# Mutating a helical minibinder against a VapC family toxin

The target was a VapC family toxin from a type II toxin-antitoxin system of Acidimicrobiia.

Target sequence, possibly one domain of the protein: MLDAWPLVRFAMDEPVYVAVIGELFRGPDRVIVSSINLGEVHYKVARRKGSVSADRMWDDVCNRAQVEAPTLELTRAAARLALTSRIPWADAHAAATAIAHGGVLWSGDAHLTKPGPWKRLDLRKPGMPPRAGGTE

Starting binder, 66 residues: MSFDEQLERLKELMKRSNLLTPREKRIFEAARKEFERAIKRGDKELARDFLAFMENLLDQAEERNQ

Modelled complex:
């Protein structure tokens, strides 16, 4: 599963994440993305590269990943997780989605790479400062 | 770090790659290919970035196995 952090970097053409996320999309396993996090990516890309680029990224992700809207149950789980793990709303949806699927959340966001009840892979390079998914 | 030092570091990282999951191995291999392309182009900074990413994957895999 991917949250907004790696998708923003993929959309901004950061070479490492273009290669890594591109390979995940080409792989045989489905990549899951919460629609909450995709909306966050759209907002961030639109701010930096304009709405046309954001729409292009949106369509690309929808064509290459399983984009999942939260159910009421998932939304309540995300709300509980936001409180207990002290993470932002969008990050809580990413974590709750990973838990629901029993999957690994691939992120470089400091809120999601810290210990918590979700499985995680930290995508940051050594020495890279953490960036919160909602602050860029 | 010189290109020769980066190439030697890659050889060391390759020895540790058996700890990676199949999905991690695919992204490690993608990063390795881009590292080699960066070396061929003389792009030291890009090569360093891919090498650092690969090392981070392996460090996490080792931590997971301890």
């Amino acid at each position: 599963m991917l949250d907004a952090w790696p998708l923003v970097r993929f959309a901004m053409d950061e070479p490492v994440y273009v290669a890594v996320i591109g390979e995940l999309f080409r792989g045989p396993d489905r990549v899951i993305v919460s629609s909450i996090n995709l909306g966050e990516v759209h907002y961030k890309v639109a701010r930096r590269k304009g709405s046309v680029s954001a729409d292009r990224m949106w369509d690309d992700v929808c064509n290459r990943a399983q984009v999942e809207a939260p159910t009421l149950e998932l939304t309540r789980a995300a709300a509980r997780l936001a409180l207990t793990s002290r993470i932002p709303w969008a990050d809580a949806h990413a974590a709750a989605t990973a838990i629901a699927h029993g999957g690994v959340l691939w992120s470089g966001d400091a809120h999601l790479t810290k210990p918590g009840p979700w499985k995680r892979l930290d995508l940051r390079k050594p020495g890279m400062p953490p960036r919160a998914g909602g602050t860029e | 770090m010189s290109f020769d030092e980066q190439l030697e570091r890659l050889k060391e990282l390759m020895k540790r790659s058996n700890l990676l999951t199949p999905r991690e191995k695919r992204i490690f291999e993608a990063a390795r290919k881009e590292f080699e392309r960066a070396i061929k182009r003389g792009d030291k900074e890009l090569a360093r970035d891919f090498l650092a990413f690969m090392e981070n994957l392996l460090d996490q895999a080792e931590e997971r196995n301890q």

The site comprised a target helix running from P15 to R26, the loop after it, the strand residue W106, and a stretch from L121 to P126. Helix 2 of the binder lay against the later part of the target helix, the loop and W106. Helix 3 covered the beginning of the target helix and the L121 to P126 stretch.

All structures and outcomes here were computed from predicted interfaces rather than measured. Each variant was made from, and compared with, the best design so far, called the parent.

## Along the target helix

F50L, applied to the starting binder, yielded a looser predicted binder. On helix 3, F50 had covered target P15, V16 and A19, whereas leucine reached only V16. Binder E34 picked up a contact with A19, but this apparently did not make up for the broad aromatic ring. The mutation was dropped.

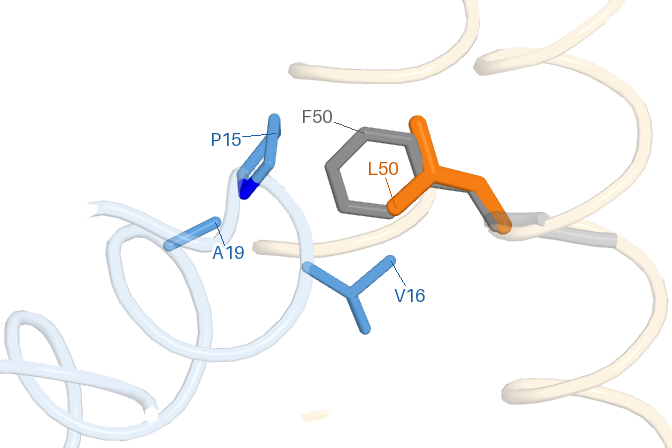
F50L beside target P15, V16 and A19, with the old side chain in gray, the new one in orange and target residues in blue. In every panel, a dashed line is a polar contact in that particular model; the discussion ignores those that don't recur across predictions.

Binding was next assessed for I27V, and this variant was predicted to bind more strongly than the parent. On helix 2, valine touched the same target residues as isoleucine: V20, E23, L24 and W106. Binder R26 gained packing against target E23, while binder R23 lost a hydrogen bond to the backbone of target R30. The shorter branched side chain may have let the helix settle better on this largely hydrophobic patch. I27V was carried forward.

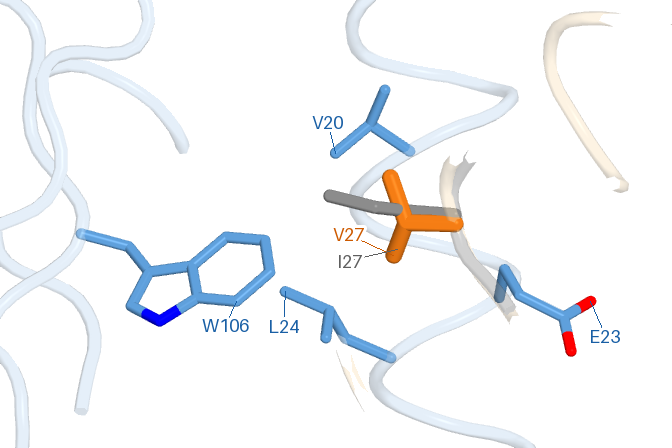
I27V among target V20, E23, L24 and W106.

## The loops flanking the site

With R23W and N56Y, the complex was predicted to form less readily. Binder R23 had rested on target L24 and W106, and tryptophan added G27, P28 and D29. Binder R26 also gained a hydrogen bond to the backbone of the target's own R26. On helix 3, N56 had hydrogen-bonded to the backbone of target D122 and R124. Tyrosine packed against both, kept the contact with P126 and bonded to D122, but lost the backbone bonds. That loss may have outweighed the added packing, although the two mutations were not separated.

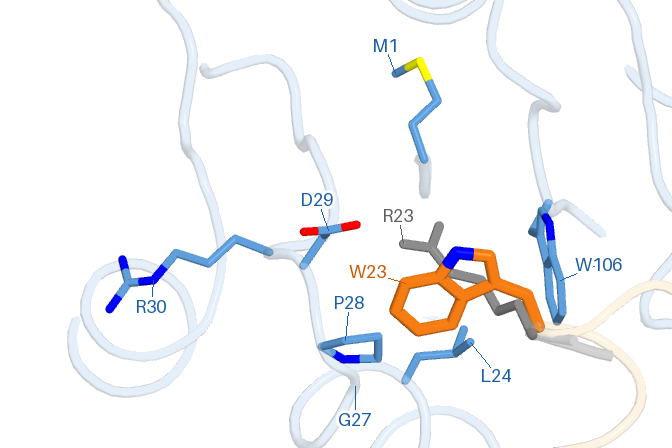
R23W with target L24, W106 and the loop from G27 to R30.

A52M yielded a binder computed to be about equivalent to the parent. Binder A52 lay against target K125, and methionine kept that contact while extending to M128. A touch at the rim of the site probably buried too little to matter, and alanine stayed.

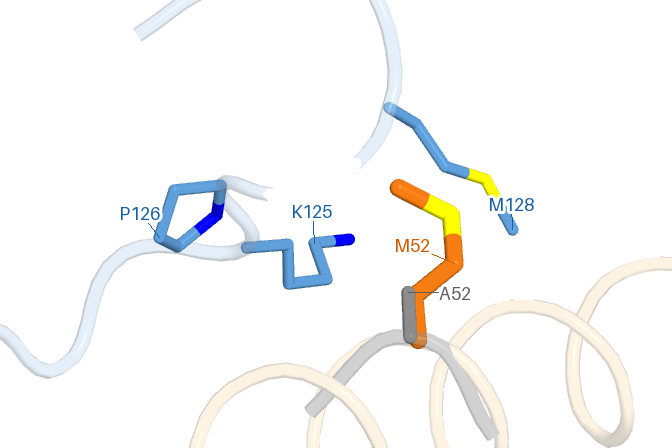
A52M near target K125, P126 and M128.

## The target strands and the start of its helix

When E24D and F50M were assessed together, the variant was predicted to bind far less strongly than the parent. Binder E24 had leaned on target W106, and F50 on P15, V16 and A19. The variant could not be placed reliably on the target, so its contacts were unknown. Aspartate has less reach than glutamate and methionine lacks a flat ring, so both patches may have weakened at once.

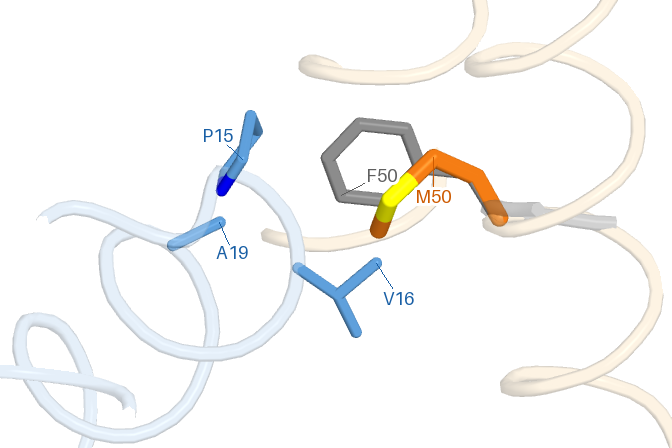
F50M with target P15, V16 and A19.

Once the binder carried Q60M, its complex was expected to form less readily. Methionine preserved the packing of this helix 3 position against target L121 and D122, but lost the glutamine's hydrogen bond to the D122 backbone. Binder R23 also came off target W106. Since the two side chains are similar in size, the result suggested that the amide itself was useful, and Q60 was retained.

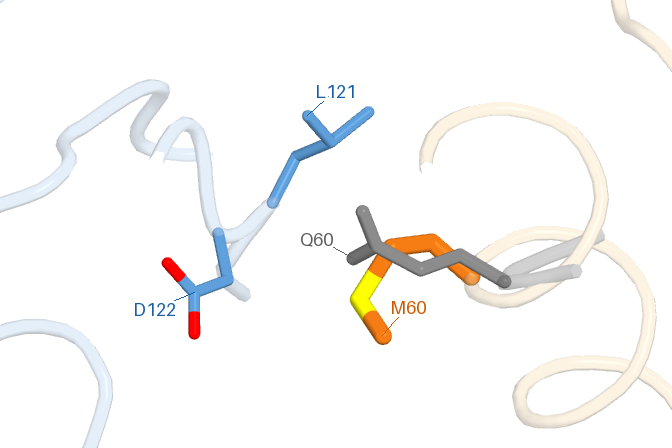
Q60M beside target L121 and D122.

E24Y and R64Y together yielded a far looser binder in the prediction. Binder Y24 kept the contact with target W106 and added L121. Binder R64 had only grazed L121, whereas Y64 lay against target R120 and hydrogen-bonded to its backbone. Elsewhere, binder R23 lost W106 and binder F53 lost target L123. The two bulky rings may have gained their contacts by disturbing the existing fit, and neither was kept.

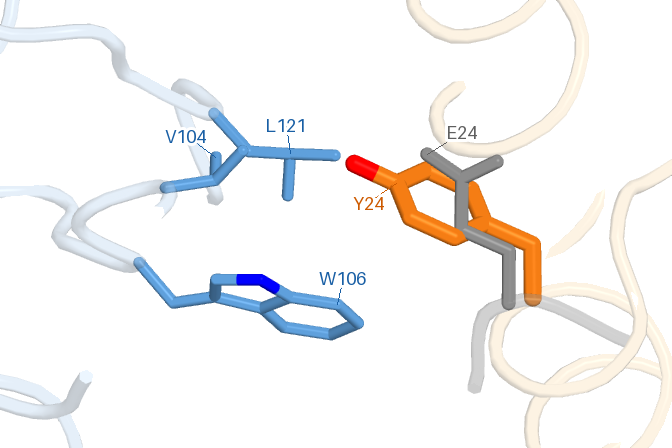
E24Y with target V104, W106 and L121.

## Around the face of binder helix 3

For the variant with L46I and N56V, modelled binding was weaker than the parent's. Binder L46 had packed against target P15, which isoleucine scarcely reached. V56 touched target L123 and K125 in place of P126, and its side chain could not make the asparagine's bonds to the D122 and R124 backbone. A new salt bridge from binder E55 to K125 did not rescue the variant. Either mutation could have been responsible.

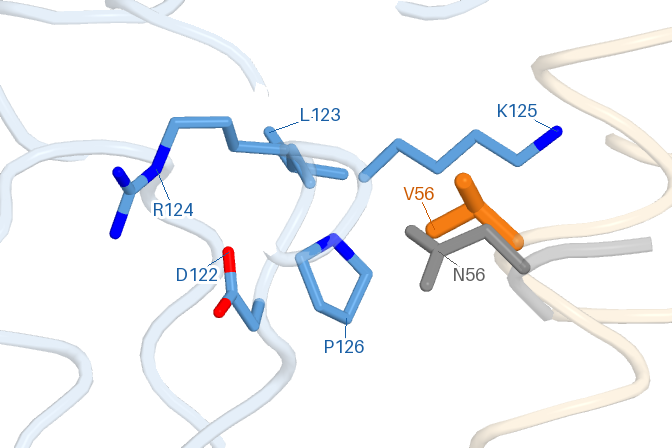
N56V alongside the target stretch from D122 to P126.

With E34D and L57D, the complex was predicted to form far less readily. In the parent, E34 on helix 2 only brushed target A19, while L57 sat against target L121. No dependable binding arrangement emerged for the variant. Putting a charge into a leucine-to-leucine contact seemed the likelier cause, because burying a carboxylate strips it of water, but L57D was not tested alone.

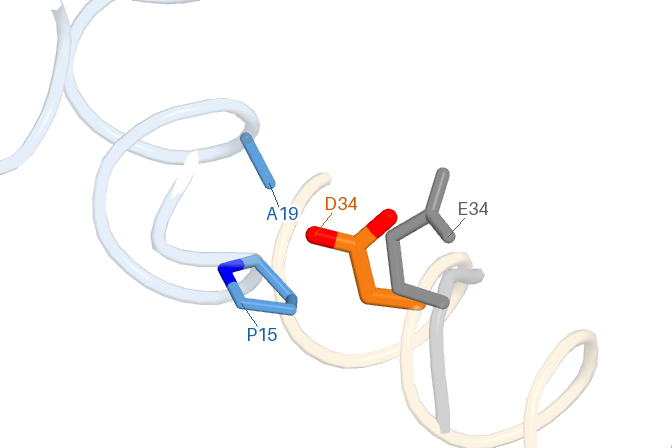
E34D near target P15 and A19, with the variant laid onto the parent's pose.

Applying F50L with N56L gave a looser predicted binder. Binder L50 again held only target V16, and binder E34 again met A19. L56 packed against target L123, R124 and P126 without the asparagine's backbone hydrogen bonds, and binder R23 gained a contact with target D29. F50L had already been unfavorable alone, so the cost of N56L was uncertain, but its extra packing did not redeem the pair.

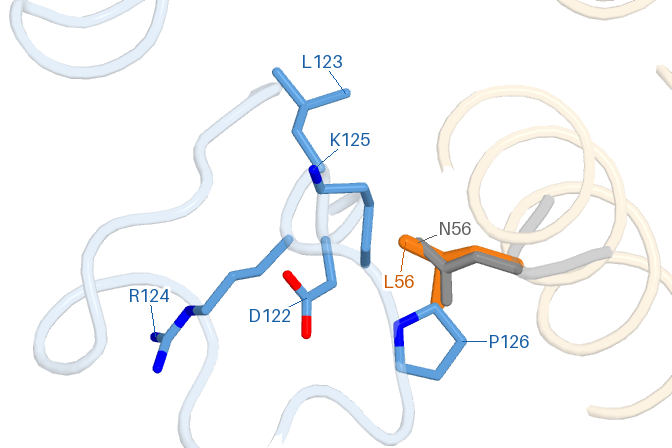
N56L with target D122, L123, R124, K125 and P126.

The A52V and F53R variant was computed to bind far less strongly than the parent. Binder A52 had touched target K125, while F53 had spanned V16, V20 and L123, linking the two sides of the site. The prediction left the variant's position unresolved. A charged arginine would plausibly fit poorly among those nonpolar residues, though valine, which favors helices less than alanine does, may have contributed.

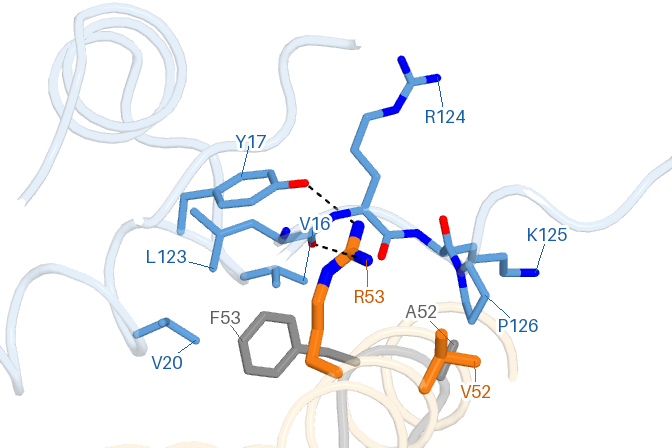
F53R and A52V with target residues including V16, V20, L123 and K125.

## Binder helix 2 and the surface around target A19

With A30T and L58I, the complex was expected to form more readily. Binder A30 had simply rested on target E23. Threonine kept that contact, hydrogen-bonded to E23 and reached A19, its hydroxyl and methyl groups suiting a carboxylate beside a small nonpolar residue. Binder E24 also gained packing against target L121. Position 58 on helix 3 had no consistent target contact before or after. The contacts pointed to T30, but an indirect effect of I58 could not be excluded. Both joined V27 in the parent.

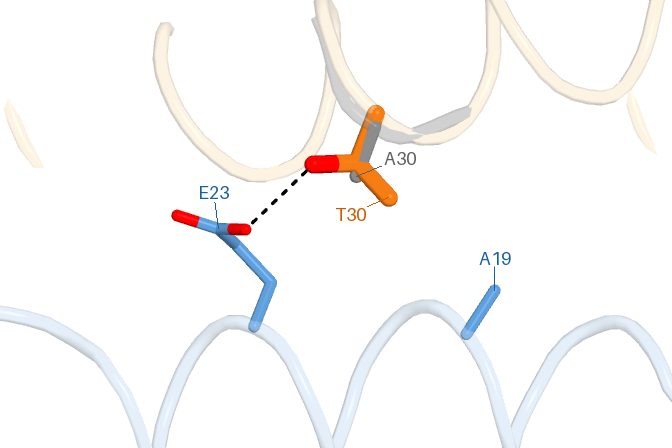
A30T beside target A19 and E23.

A38S, applied to this new parent, yielded about the same predicted binding. Neither alanine nor serine at this helix 2 position engaged the target steadily, so the added hydroxyl presumably had no partner across the interface. The mutation was not kept.

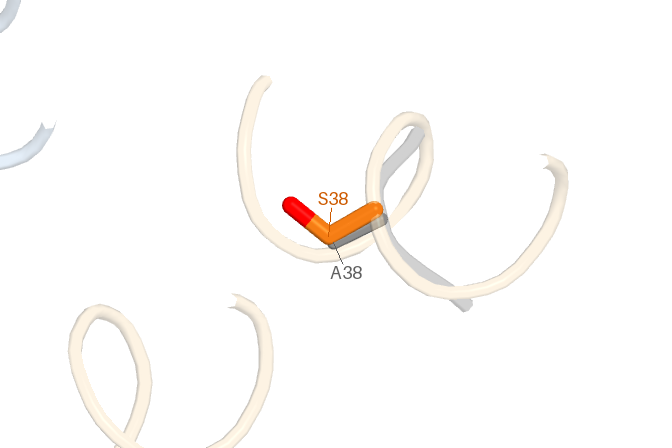
A38S on the binder, with no target residue close enough to be drawn.

Assessed as a pair, R23Q and F50Y gave weaker modelled binding than the parent. Binder Q23 retained target L24 and W106 and added D29, but gave up a positive charge near that aspartate, which had formed a salt bridge with R23 in the starting design. Binder Y50 stayed on target V16 and A19 and exchanged packing on P15 for a hydrogen bond to its backbone. The contacts did not reveal which mutation was costly.

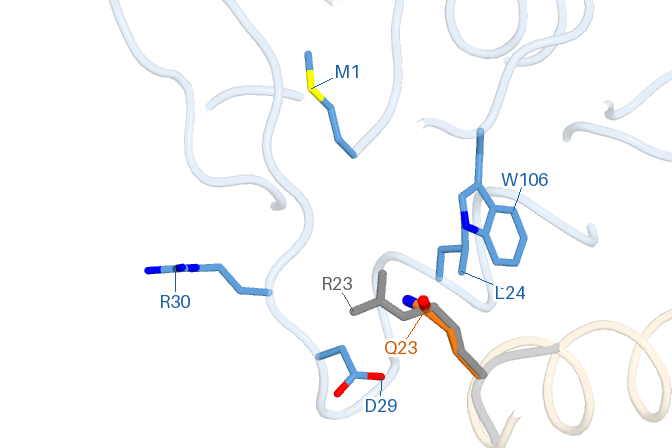
R23Q with target L24, D29, R30 and W106.

When the binder underwent V27I and F50Y, its complex was predicted to form less readily. Binder Y50 again bonded to the target P15 backbone and lay on V16 and A19. I27 touched the same target residues as valine, but binder E24 lost target W106 and binder R26 lost target E23. This agreed with the earlier preference for valine, although the tyrosine's share was unknown.

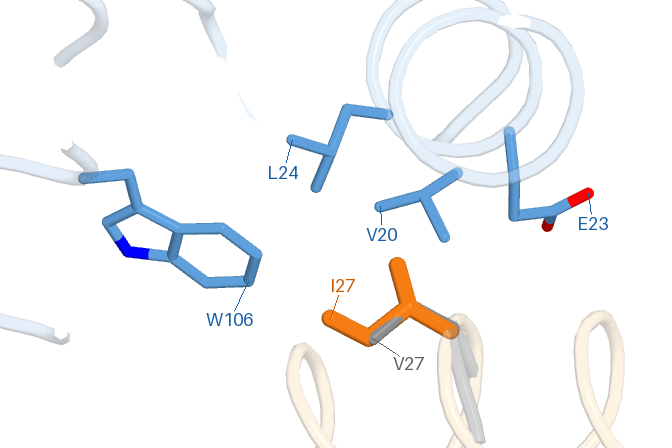
V27I among target V20, E23, L24 and W106.

A31V with F50Y yielded a tighter predicted binder. Binder A31 had made no lasting target contact, and valine came lightly against target A19 and V20. Here Y50 packed against target P15 and V16, without the phenylalanine's A19 contact or the backbone bond seen in the other tyrosine variants. Valine may have filled space beside the ring and changed how it sat, but neither mutation was tried alone. Both were carried forward.

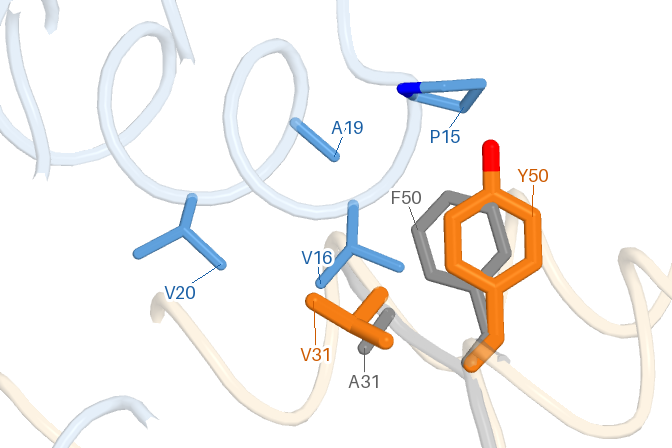
F50Y and A31V with target P15, V16, A19 and V20.

## The whole interface

The best design carried I27V, A30T, A31V, F50Y and L58I. It was predicted to bind far better than the starting binder, with a confidently modelled interface.

Final sequence: MSFDEQLERLKELMKRSNLLTPREKRVFETVRKEFERAIKRGDKELARDYLAFMENLIDQAEERNQ

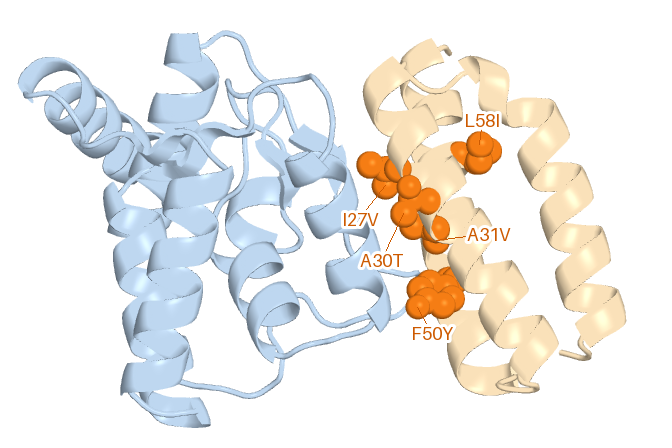
The whole final complex, with the target in pale blue, the binder in pale orange and side chains that differ from the start as orange spheres.

On binder helix 2, the predictions favored compact side chains facing the target helix. Valine was preferred to isoleucine at 27, against target V20, E23, L24 and W106. Threonine at 30, bonding to E23, and valine at 31 were each favored as part of a pair. Binder R23, E24 and R26 lined the edge around target W106, P28 and D29.

On helix 3, the favored design had aromatic rings at 50, over target P15 and V16, and at 53, between V16, V20 and L123. Tyrosine at 50 came out ahead only alongside V31. Binder L46 and L57 extended this nonpolar face to target P15 and L121. The amides of binder N56 and Q60 bonded to the target backbone around D122, and binder D49 paired with target K125.

The predictions argued against leucine at 50 and against losing the amide at 60. Less directly, through paired mutations, they disfavored charges at 53 or 57, methionine at 50, and replacing R23, E24 or N56. Added contacts were not enough in themselves, and larger side chains fared poorly where they came at the expense of backbone hydrogen bonds or the central hydrophobic packing.